User: The only tryptophan in this gammaproteobacterial transcriptional regulator lies in a helix, among leucines and phenylalanines. How does this antibody Fv meet it?

Target: MLQLIDEQDTQQAFAEYLKTKRKQAKLSREKLAVKSGVPAPTIKKFENTGQISLRQFLLLWLSLDNIS

Starting Fv: VH: QVQLVESGPALVKPTQTLTLTCSFSGFSLSDLGMGVSWIRQPPGKALEWLALISSNDRKFYSSSLKTRLTISKDTSKSQVVLTMTNMDPVDTATYYCARAHVFDFVNLIIFDLWGRGTLVTVSS VL: QPVLTQPPSASGTPGQRVTISCSGSSSNLGNAIVSWYQQVPGTAPKLLIYGNDLRLSGVPDRFSGSKSATSASLAISGLQSEDEADYYCAAVFRDGTLYAVFGGGTKLTVL

Expert: Numbering each chain sequentially, heavy-chain M34, H101 and F103 lie against that tryptophan, target W61. Heavy-chain L32 covers target A13, F14 and Y17, while light-chain Y50 and L54 meet the target's leucine-rich helix. All structures and binding outcomes here are computational estimates, with no measurements behind them. Each mutant is compared with the template, the best design so far.

User: What do heavy-chain D31G and G33A do in CDR-H1?

Expert: They are predicted to boost binding, and this mutant becomes the template. Position 31 mostly lets go of target Y17, while A33's methyl group settles against target F14 and W61. Heavy-chain L32 gains a backbone hydrogen bond to Y17, and M34 moves from W61 to target S68. Filling a small hydrophobic gap plausibly helps, though neither mutation is isolated.

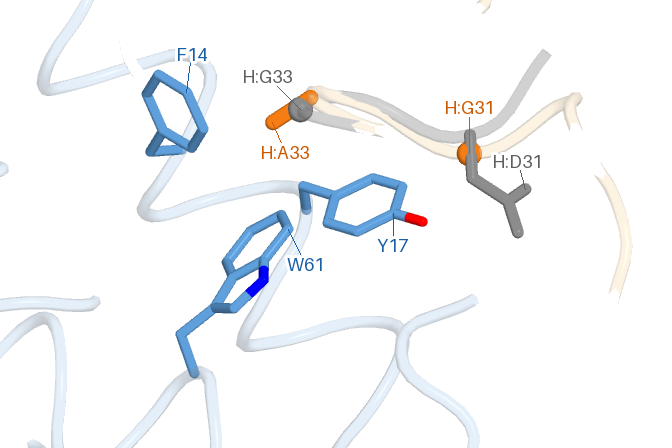
Heavy-chain D31G and G33A, with old side chains gray, new ones orange, and target F14, Y17 and W61 blue. Only one of the repeated predictions is pictured each time, with dashes for its possible hydrogen bonds; the text follows the consensus of the predictions, so the two can differ.

User: And heavy-chain S28T with L32I?

Expert: Predicted binding is essentially unchanged, so the template stays. Position 28 still only grazes target S68. I32 adds target A13 and W61 to its F14 and Y17 contacts but loses the backbone hydrogen bond, perhaps an even trade.

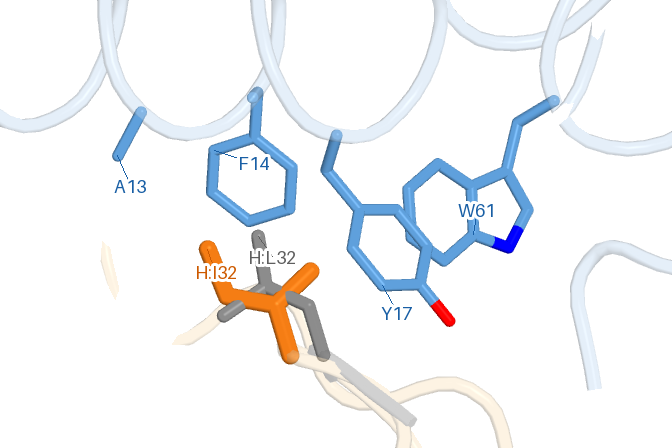
Heavy-chain L32I beside target A13, F14, Y17 and W61.

User: How about heavy-chain L108M with light-chain Y50G?

Expert: The pair is predicted to diminish binding sharply. M108, in CDR-H3, keeps target L58 and adds target L54. But the framework tyrosine covered target L58 and L62, and glycine hardly reaches L58. Losing that ring is the likelier cause.

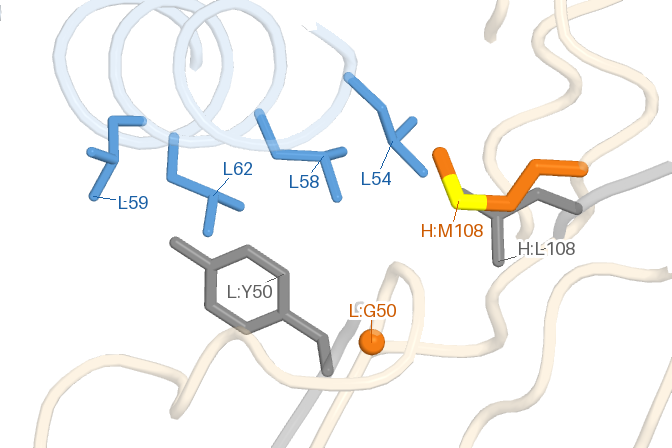
Heavy-chain L108M and light-chain Y50G near target L54, L58, L59 and L62.

User: What about heavy-chain S28A and L32Y?

Expert: Binding is predicted to diminish greatly. A28 leaves the target, and Y32 touches target A13, F14 and Y17 without the backbone hydrogen bond. Heavy-chain A33 also loses F14, so the bulky ring may displace the loop.

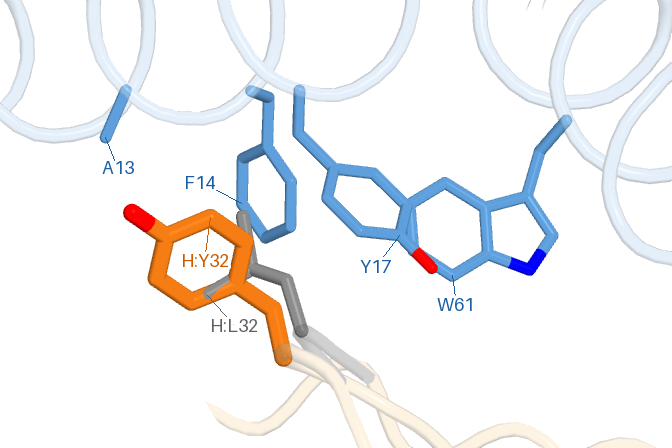
Heavy-chain L32Y beside target A13, F14, Y17 and W61.

User: And heavy-chain M34L with F103T?

Expert: These are predicted to diminish binding severely, and no reliable pose emerges. M34 rested on target S68, while F103, in CDR-H3, sat among target F14, F57, L58 and W61. A small, polar threonine probably cannot fill that space, though M34L may contribute.

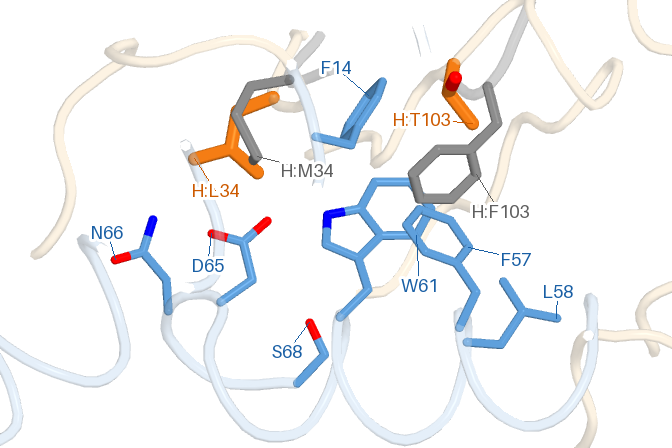
Heavy-chain F103T and M34L with target F14, F57, L58, W61 and S68.

User: What happens with heavy-chain A33L and L108F?

Expert: Together they are predicted to diminish binding substantially. L33 still meets target F14 and W61, and F108 still meets target L58, but the pose shifts. Heavy-chain F103 loses F14 and F105 loses target T10, suggesting that one or both replacements are too large.

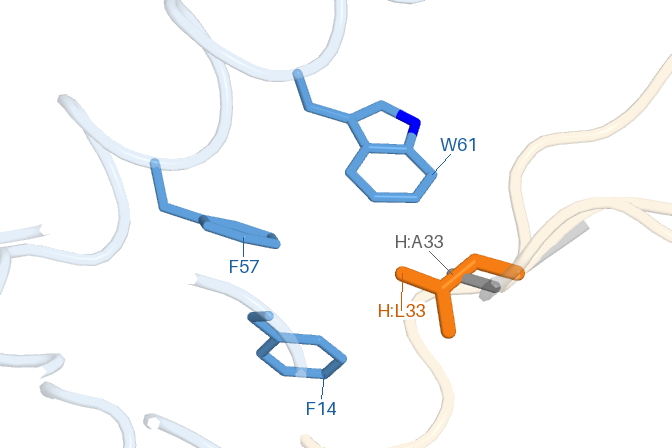
Heavy-chain A33L near target F14, F57 and W61.

User: And heavy-chain L32M alone?

Expert: It is predicted to boost binding and joins the template. Methionine keeps target F14, Y17 and the backbone hydrogen bond to Y17, and adds target A13. Its flexible, unbranched chain seems to extend the packing without straining the loop.

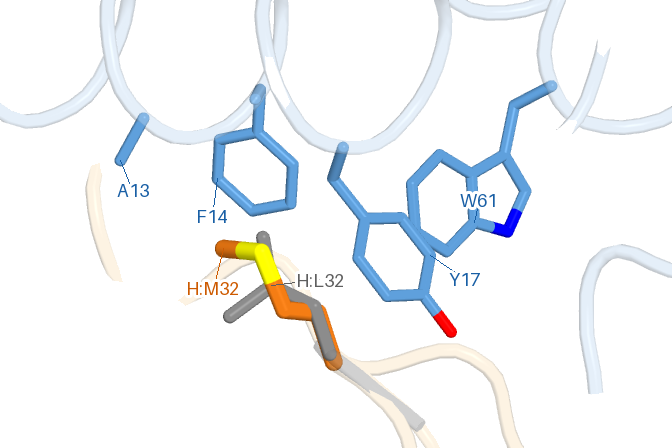
Heavy-chain L32M beside target A13, F14, Y17 and W61.

User: What does light-chain L56A do in CDR-L2?

Expert: It is predicted to diminish binding, although neither residue steadily touches the target. Heavy-chain M34 loses its packing on target S68, and heavy-chain R99 loses a hydrogen bond that it makes to S68 in the template. Any effect appears indirect.

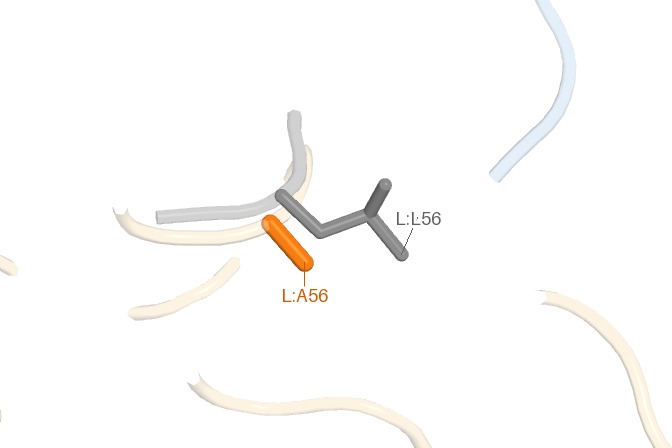
Light-chain L56A, with no target residue close enough to draw.

User: And light-chain Y50H?

Expert: Histidine is predicted to diminish binding drastically, leaving the pose uncertain. It is smaller and more polar than tyrosine, and presumably covers target L58 and L62 poorly. That fits the earlier glycine result.

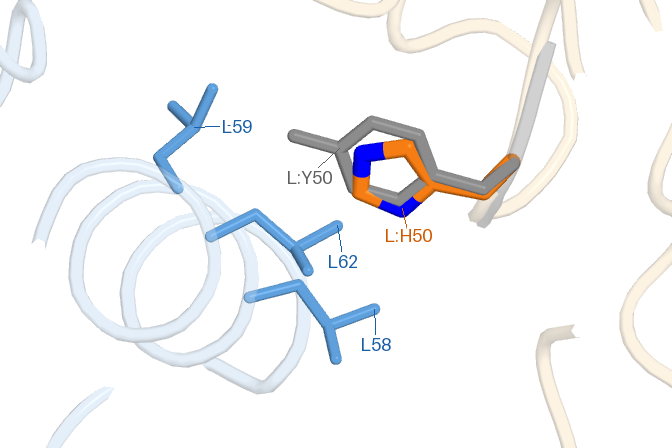
Light-chain Y50H, laid onto the template's pose, near target L58, L59 and L62.

User: How do heavy-chain M32L and A33G fare?

Expert: These reversions are predicted to diminish binding steeply. L32 retains target A13, F14 and Y17 but lacks the backbone hydrogen bond, and G33 gives up F14 and W61. Heavy-chain V106 also slips off target L54. The drop exceeds the gain from L32M, suggesting that the alanine matters too.

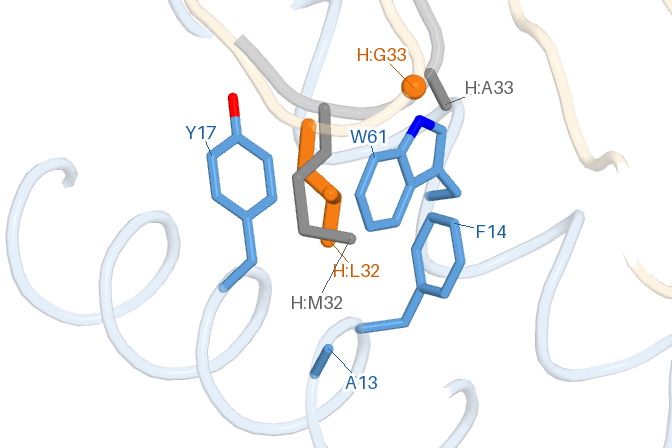
Heavy-chain M32L and A33G beside target A13, F14, Y17 and W61.

User: What about heavy-chain D104E with light-chain L54I?

Expert: The combination is predicted to diminish binding. Position 104, in CDR-H3, stays off the target, while I54, in CDR-L2, keeps target R55 and L59 and adds L58. Heavy-chain M34 and R99 lose target S68, though the local contacts do not explain why.

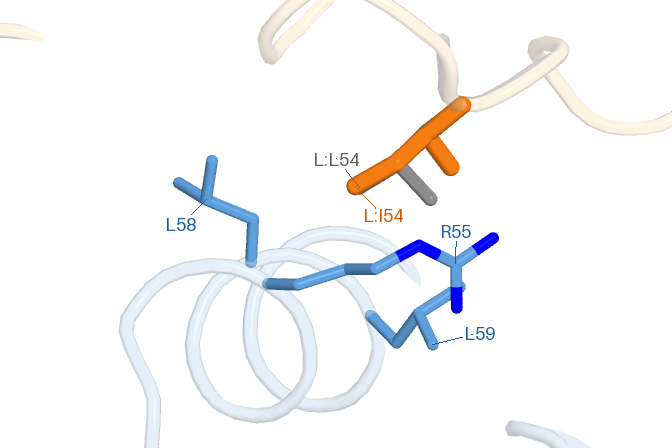
Light-chain L54I near target R55, L58 and L59.

User: And light-chain L56A with D95G?

Expert: This mutant is predicted to diminish binding, as L56A alone does. Neither position steadily contacts the target, before or after. Heavy-chain H101 gains target D65, but the M34 and R99 contacts with target S68 disappear again.

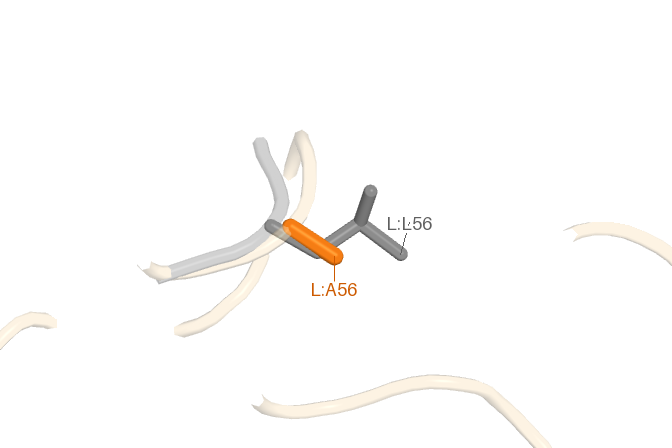
Light-chain L56A, with no target residue within drawing range.

User: What if light-chain D95G accompanies light-chain L54I?

Expert: Predicted binding holds steady, and the template stays. I54 meets target R55 and L59 just as leucine does, and position 95, in CDR-L3, remains out of contact. This points toward heavy-chain D104E as the cause of that earlier loss.

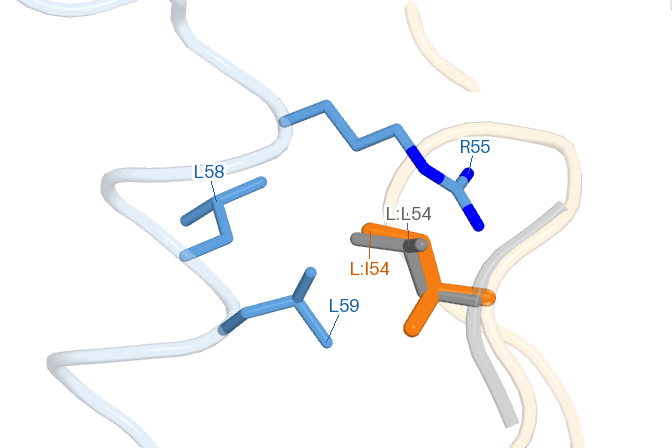
Light-chain L54I beside target R55, L58 and L59.

User: And heavy-chain F103I?

Expert: On its own, it is predicted to diminish binding dramatically, with no trustworthy pose. Isoleucine is hydrophobic, yet fares as poorly as the mutant carrying threonine. The space among target F14, F57, L58 and W61 apparently calls for a broad, flat ring.

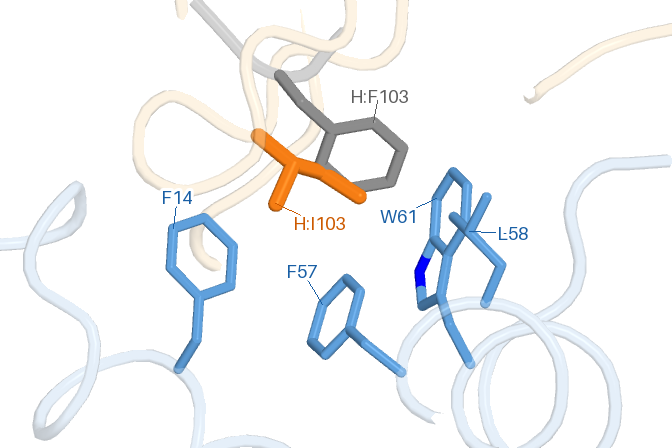
Heavy-chain F103I among target F14, F57, L58 and W61.

User: How about heavy-chain S28T with light-chain I33M?

Expert: Binding is predicted to diminish sharply, and the complex cannot be placed confidently. S28 only brushed target S68, and I33, in CDR-L1, only brushed target L54, so contacts explain little. S28T appeared in a neutral mutant earlier, which casts suspicion on I33M.

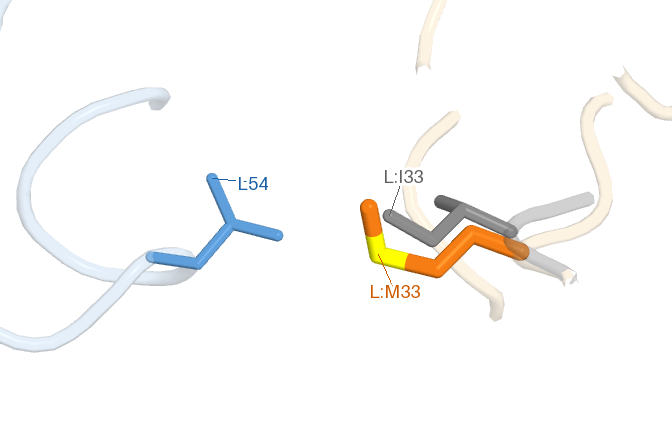
Light-chain I33M, laid onto the template's pose, near target L54.

User: And light-chain G30E with L54I?

Expert: They leave predicted binding about level, so neither is kept. Position 30, in CDR-L1, stays clear of the target, and I54 preserves the contacts with target R55 and L59. Heavy-chain S28 gains a backbone hydrogen bond with target S68, without evident benefit.

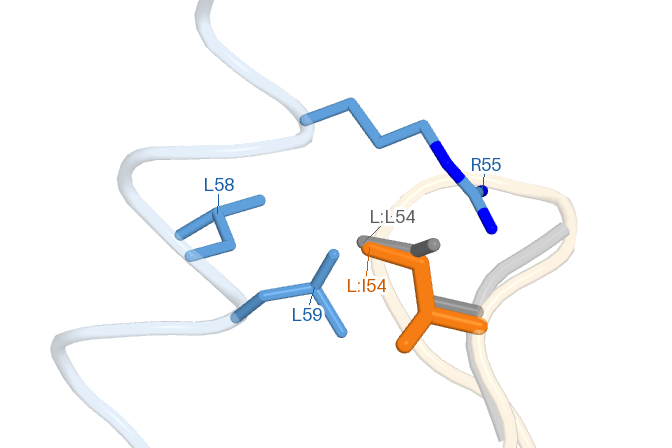
Light-chain L54I with target R55, L58 and L59.

User: What do heavy-chain G31S and V106F do?

Expert: They are predicted to diminish binding. S31, like glycine, merely skims target Y17. F106, in CDR-H3, keeps target L54 and reaches F14, but heavy-chain A33 loses F14, and M34 and R99 lose target S68. Despite new contacts elsewhere, the ring may crowd an occupied surface.

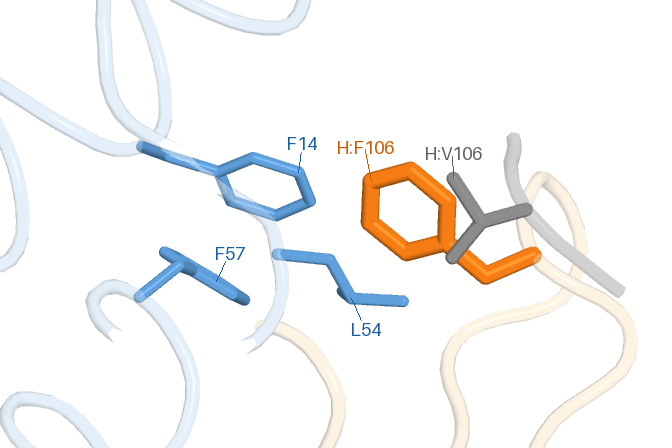
Heavy-chain V106F near target F14, L54 and F57.

User: And heavy-chain S54D with N107D?

Expert: These are predicted to boost binding, and both enter the template. Neither position, in CDR-H2 and CDR-H3 respectively, steadily touches the target before or after. Heavy-chain S28 gains the backbone hydrogen bond with target S68, and M32 reaches target W61. Both contacts also appear in mutants that do not improve, so the gain remains unexplained.

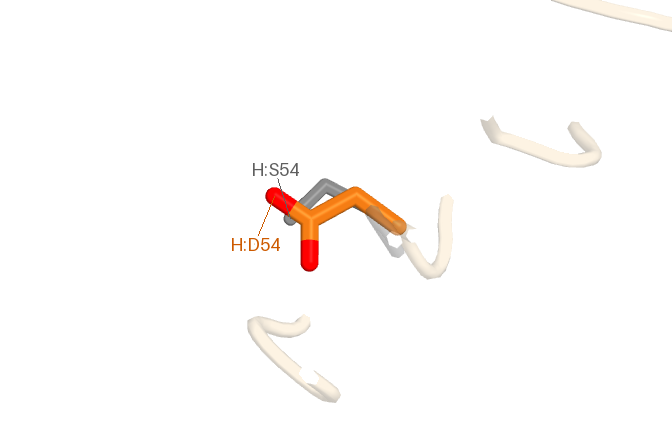
Heavy-chain S54D, with no target residue near enough to show.

User: Which design comes out best overall?

Expert: That last template, which is predicted to boost binding greatly over the start and has a confidently modelled interface. It carries heavy-chain D31G, L32M, G33A, S54D and N107D, with the light chain unchanged.

Final Fv: VH: QVQLVESGPALVKPTQTLTLTCSFSGFSLSGMAMGVSWIRQPPGKALEWLALIDSNDRKFYSSSLKTRLTISKDTSKSQVVLTMTNMDPVDTATYYCARAHVFDFVDLIIFDLWGRGTLVTVSS VL: QPVLTQPPSASGTPGQRVTISCSGSSSNLGNAIVSWYQQVPGTAPKLLIYGNDLRLSGVPDRFSGSKSATSASLAISGLQSEDEADYYCAAVFRDGTLYAVFGGGTKLTVL

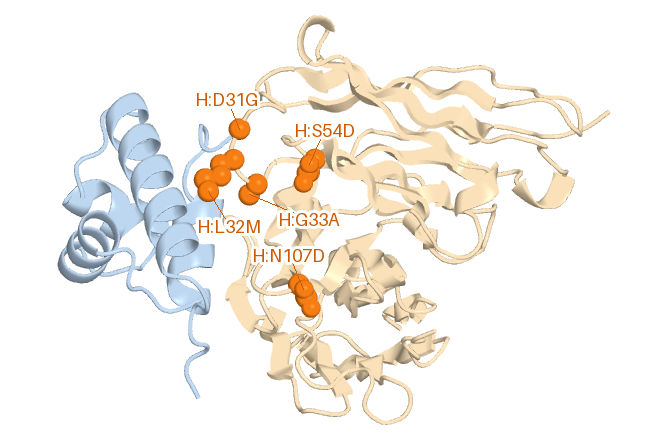
The final complex, with the target pale blue, the binder pale orange and side chains that differ from the start as orange spheres.

User: What does this target want from a binder?

Expert: The predictions favor closely fitted hydrophobic side chains on its helices. Heavy-chain F103 supplies a ring among target F14, F57, L58 and W61, and light-chain Y50 another over target L58 and L62. Against target F14 and Y17, they favor flexible methionine at heavy-chain 32, beside a small alanine at 33. Light-chain 54 accepts leucine or isoleucine against target R55 and L59.

Around this core, heavy-chain H101 hydrogen-bonds to target W61, F105 covers T10 and F14, V106 and L108 meet target leucines, and S28, M34 and R99 hold target S68. The two added aspartates are favored as a pair.

The predictions discourage shrinking heavy-chain F103 or light-chain Y50, and trimming light-chain L56. Extra bulk at heavy-chain 32, 33, 106 or 108 also looks risky, although that evidence comes from paired mutations.